# Antibody Fv variants against a Paracoccus YHS domain-containing protein

Target, the YHS domain-containing protein from Paracoccus: MFDTRLKTLALAVLIALPLPALARDWALGGYDPVAYVTQNRAVAGRADVVTTWRGREYHFASEEHRALFEANPRAYTPGFDGLCVVALTEGRSEPGDPQQFLTIGQRVYFAGSASRKQTLASHPRELLMKAKAMWIKIKP

Starting Fv, numbered sequentially along each chain: VH: QVQLVQSGAEVKKPGSSVKVSCKASGYTFTNSFIHWVRQAPGQGLEWIGVIVPINGYAAYNQKFKGRATITADKSTSTAYMELSSLRSEDTAVYYCARIELLGDDDDYGFDVWGQGTLVTVSS VL: QIQLTQSPSSLSASVGDRVTITCSASSSVSYLYWYQQKPGKAPKAWIYKTDNLESGVPSRFSGSGSGTDYTLTISSLQPEDFATYYCQQYRKLPTTFGGGTKVEIK

All structures and binding effects were computed rather than measured, and may be mistaken.

## Trial 1: heavy F33→W

Heavy F33, in CDR-H1, rested against target A133 and I136. With tryptophan there, predicted affinity fell far below that of the starting design. The variant could not be placed reliably on the target, perhaps because the larger ring did not fit beside the target helix.

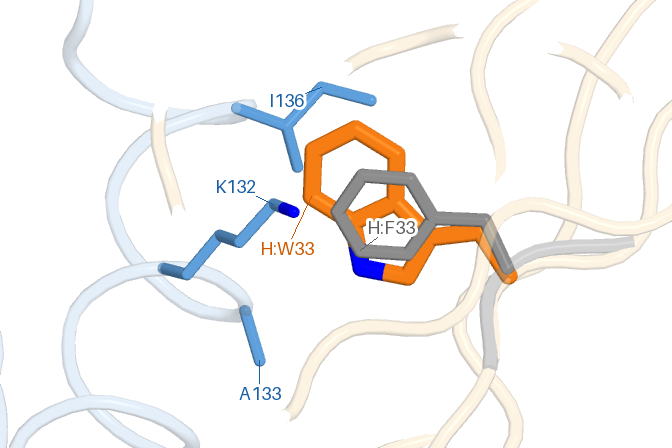
Heavy F33→W laid onto the earlier pose, with the old side chain gray, the new one orange, and target K132, A133 and I136 blue. In every panel, a dashed line is a polar contact in that particular model; the text goes by what most predictions agree on, which may be fewer bonds.

## Trial 2: heavy L101→Q

Glutamine replaced heavy L101, a CDR-H3 residue nestled against target M129, K132 and A133. The change was predicted to be very harmful, and the starting design remained the incumbent. No trustworthy pose emerged. A polar amide probably suited this largely nonpolar patch poorly.

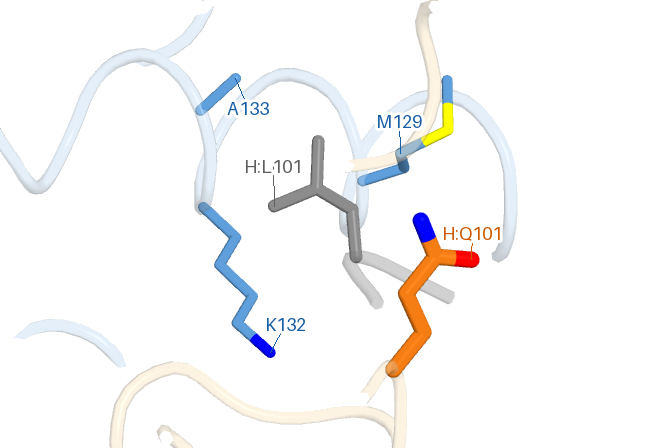
Heavy L101→Q overlaid on the earlier pose, with target M129, K132 and A133.

## Trial 3: heavy E100→D

Heavy E100, in CDR-H3, hydrogen-bonded through its backbone to target K132. Shortening it to aspartate improved predicted binding, and this variant became the incumbent. Both the backbone bond and the negative charge were preserved, so the contacts did not explain the gain. The shorter side chain may have suited the loop's bound shape.

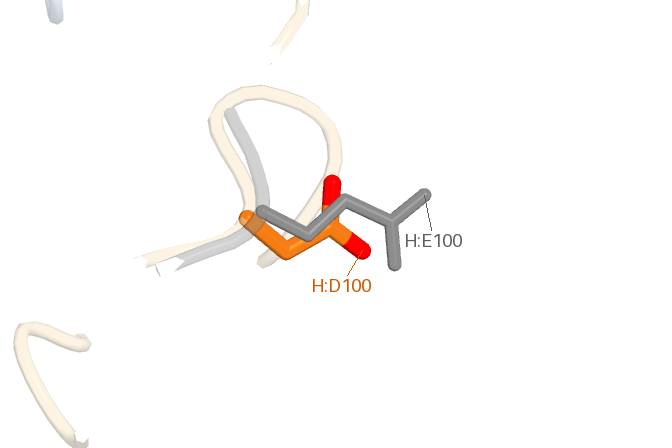
Heavy E100→D, with no target residue near enough to be drawn.

## Trial 4: heavy L101→Q

The glutamine change was repeated, now next to heavy D100, where the leucine still lay against target M129, K132 and A133. It came out far behind the incumbent in the prediction. Again there was no reliable pose, suggesting that the leucine mattered whichever acid preceded it.

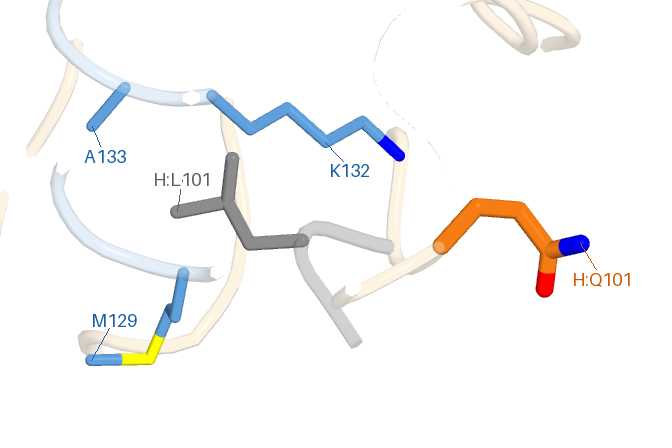
Heavy L101→Q superimposed on the earlier pose, beside target M129, K132 and A133.

## Trial 5: heavy L101→N

The same leucine, in contact with target M129, K132 and A133, was changed to asparagine. Predicted binding was greatly reduced. Asparagine reached target M129 and K132 but not A133. Heavy N55 and D100 lost their hydrogen bonds to the target and heavy L102 left target M129, although heavy F33 and Y108 gained packing. Together with the glutamine trials, this pointed to a need for a hydrophobic side chain.

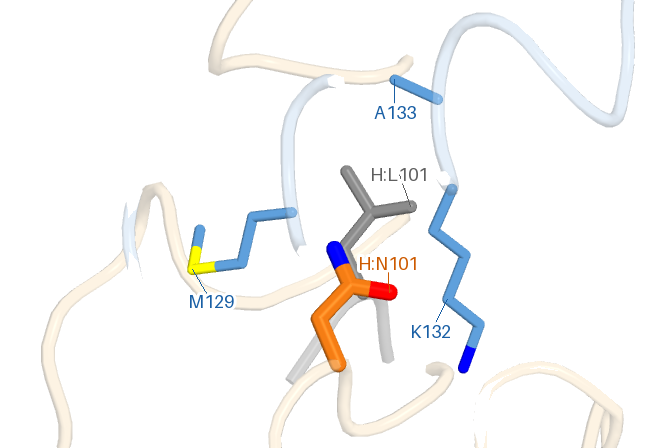
Heavy L101→N, with target M129, K132 and A133.

## Trial 6: heavy Y108→I

Heavy Y108, in CDR-H3, lay along target K132. The isoleucine variant scored far below the incumbent in the prediction. Isoleucine made no consistent contact with the target. Heavy L101 and G103 gained backbone bonds to target K132, but heavy N55 and L101 lost target A133, and heavy L102 lost target R125. The aromatic ring probably both covered the lysine's hydrocarbon stem and helped seat the loop.

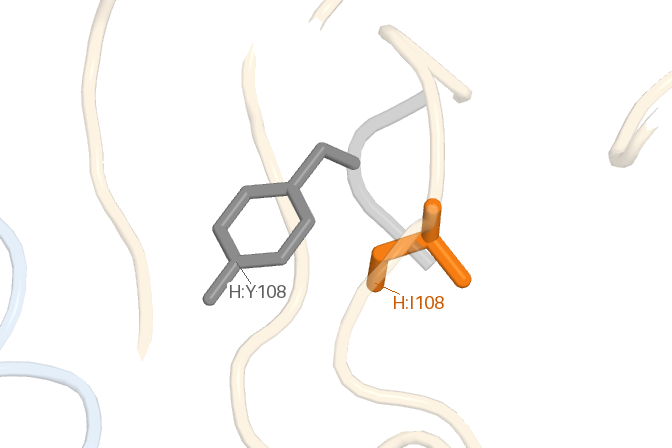
Heavy Y108→I, with the old binder laid onto the new pose and no target residue near enough to be drawn.

## Trial 7: light S30→G

Light S30, in CDR-L1, had hydrogen-bonded to target R74 in the starting design, but in the incumbent it only brushed target R54 and R74. Predicted affinity rose with glycine, and the change was carried forward alongside heavy D100. Glycine kept just a glancing contact with target R74. No new interaction accounted for the gain, though extra backbone freedom may have helped.

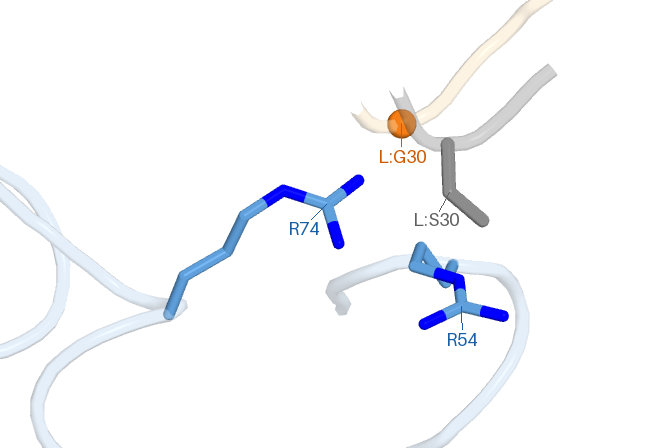
Light S30→G, with target R54 and R74.

## Trial 8: heavy D106→F

Heavy D106, in CDR-H3, formed a salt bridge with target R107. Phenylalanine in its place was predicted to be strongly harmful. No dependable pose was found. The likely cost was trading a complementary charge for a bulky nonpolar ring beside an arginine.

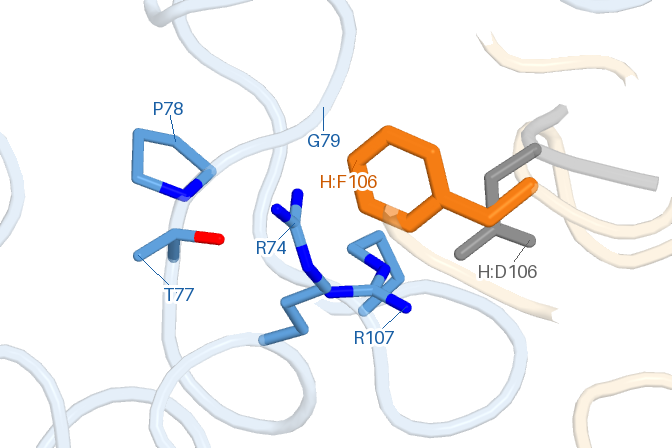
Heavy D106→F, with target R74, T77, P78, G79 and R107.

## Trial 9: heavy G103→W

Heavy G103, in CDR-H3, only grazed target K132. When it became tryptophan, predicted affinity fell steeply. The indole found no stable partner on the target. The loop may have depended on glycine's small size or on backbone angles that other residues adopt poorly.

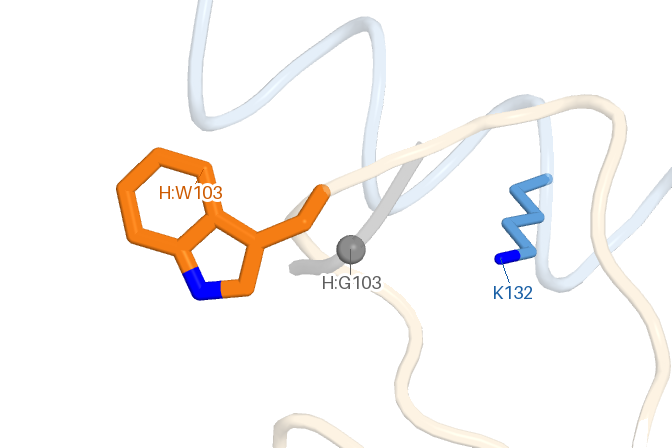
Heavy G103→W, with target K132.

## Trial 10: heavy I99→N

Asparagine replaced heavy I99, a CDR-H3 residue in marginal contact with target K132. The variant came out far behind in the prediction. Yet asparagine hydrogen-bonded to target K132, and heavy Y108, light Y90 and light R91 picked up contacts with target K139. These additions did not explain the loss; isoleucine may have supported the loop from within the antibody.

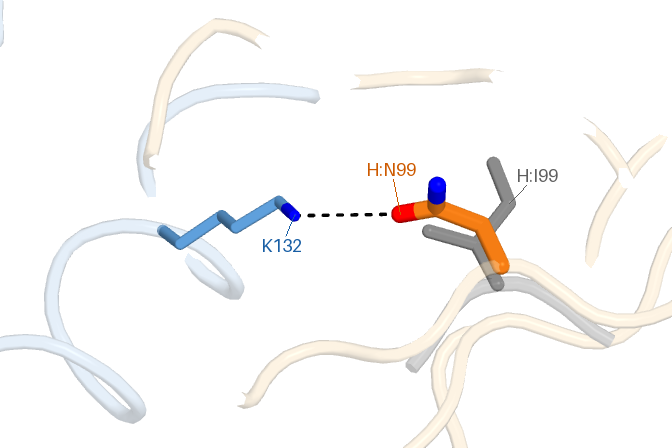
Heavy I99→N, with target K132.

## Trial 11: heavy N55→Q

Heavy N55, in CDR-H2, hydrogen-bonded to the backbone of target A133. Lengthening it to glutamine sharply reduced predicted binding. The amide bonded instead to the backbones of target T89 and K130, and the residue pressed against target K130, A133 and M134. Heavy Y108 and light Y90 gained contacts, while heavy Y57 lost target I136. The extra reach possibly drew the interface into a less favorable arrangement.

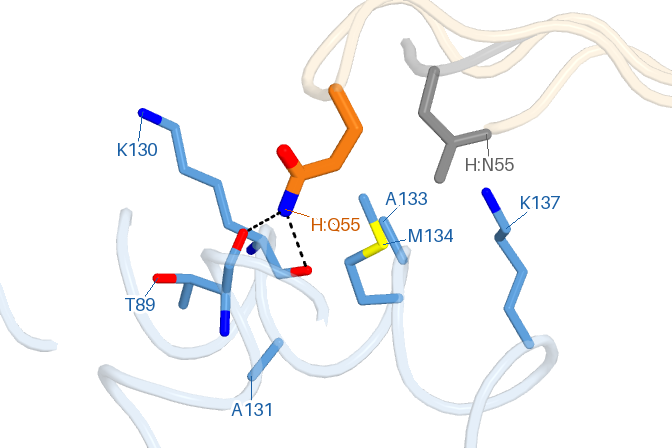
Heavy N55→Q, with target residues including T89, K130, A133 and M134.

## Trial 12: light Y31→D

Light Y31, in CDR-L1, leaned on target R74. Aspartate there scored below the incumbent in predicted binding. It did form a salt bridge with that arginine, but a charge pair must pay for shedding water and was apparently worth less here than the ring's packing.

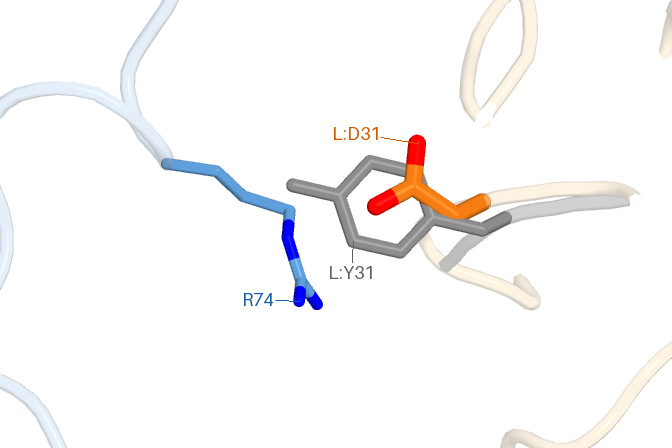
Light Y31→D, with target R74.

## Trial 13: heavy F33→S

Heavy F33, still against target A133 and I136, was changed to serine. The variant came out ahead in the prediction and became the incumbent. Serine scarcely reached target I136, but heavy V52 and Y108 now packed against that residue, while light L93 let go of it. Light Y90 lost a backbone bond to target K139, and light R91 came near that like charge. Removing the ring may have let the helix settle better between the heavy loops.

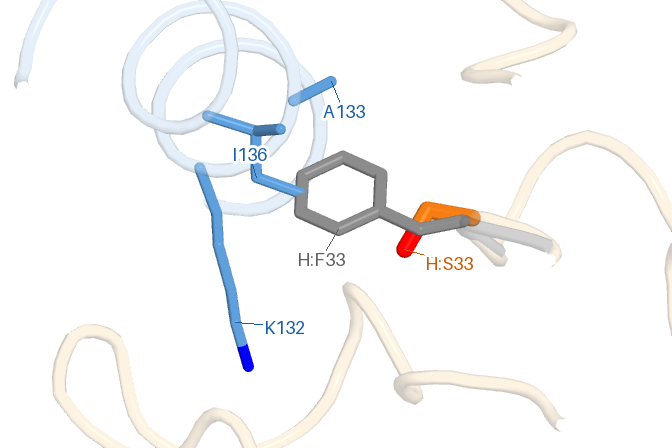
Heavy F33→S, with target K132, A133 and I136.

## Trial 14: heavy S33→Y

Tyrosine replaced heavy S33, which only skimmed target I136. Predicted affinity fell, so serine stayed. Tyrosine packed against target A133 and I136 and hydrogen-bonded to the backbones of target K132 and I136. Heavy V50 and light L93 took over from heavy V52 and Y108 at target I136, and heavy N55 lost its bond to target A133. As with phenylalanine and tryptophan, bulk here seemed to obstruct a better fit.

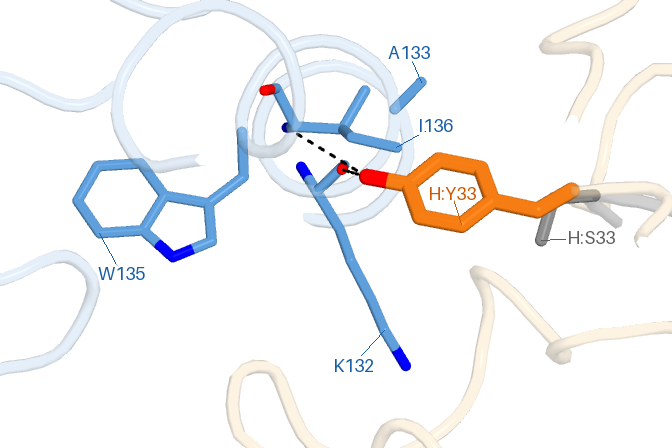
Heavy S33→Y, with target K132, A133, W135 and I136.

## Heavy F33→S, heavy E100→D and light S30→G together

The best design combined these changes and came out far ahead of the start in the prediction, with a confidently modelled interface.

Final Fv: VH: QVQLVQSGAEVKKPGSSVKVSCKASGYTFTNSSIHWVRQAPGQGLEWIGVIVPINGYAAYNQKFKGRATITADKSTSTAYMELSSLRSEDTAVYYCARIDLLGDDDDYGFDVWGQGTLVTVSS VL: QIQLTQSPSSLSASVGDRVTITCSASSSVGYLYWYQQKPGKAPKAWIYKTDNLESGVPSRFSGSGSGTDYTLTISSLQPEDFATYYCQQYRKLPTTFGGGTKVEIK

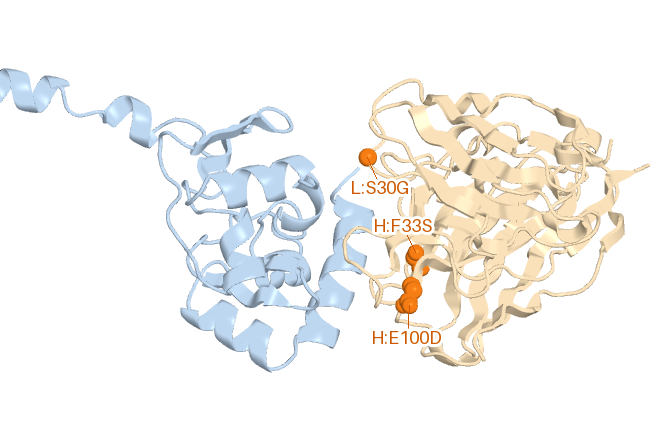
The final complex, with the target pale blue, the binder pale orange and the side chains that differ from the start as orange spheres.

## What the predictions favored

The modelled interface centered on the target helix spanning M129 to K137. The predictions favored hydrophobic leucine at heavy 101, an aromatic ring at heavy 108 and the short amide of asparagine at heavy 55. Heavy N31, V52, I54, Y57 and L102 also lined this helix but were never varied. The backbones of heavy D100, D104 and D107 held target K132.

Beyond the helix, acidic heavy D105 and D106 paired with target R107, whereas at target R74 the ring of light Y31 did better than an acid. Smaller residues were preferred at heavy 33 (serine), heavy 100 (aspartate) and light 30 (glycine).

The predictions argued against polar amides at heavy 99 and 101, large rings at heavy 33 and 103, and a nonpolar ring in place of the acid at heavy 106. Added contacts alone were a poor guide, since several variants gained hydrogen bonds or a salt bridge and still lost predicted affinity.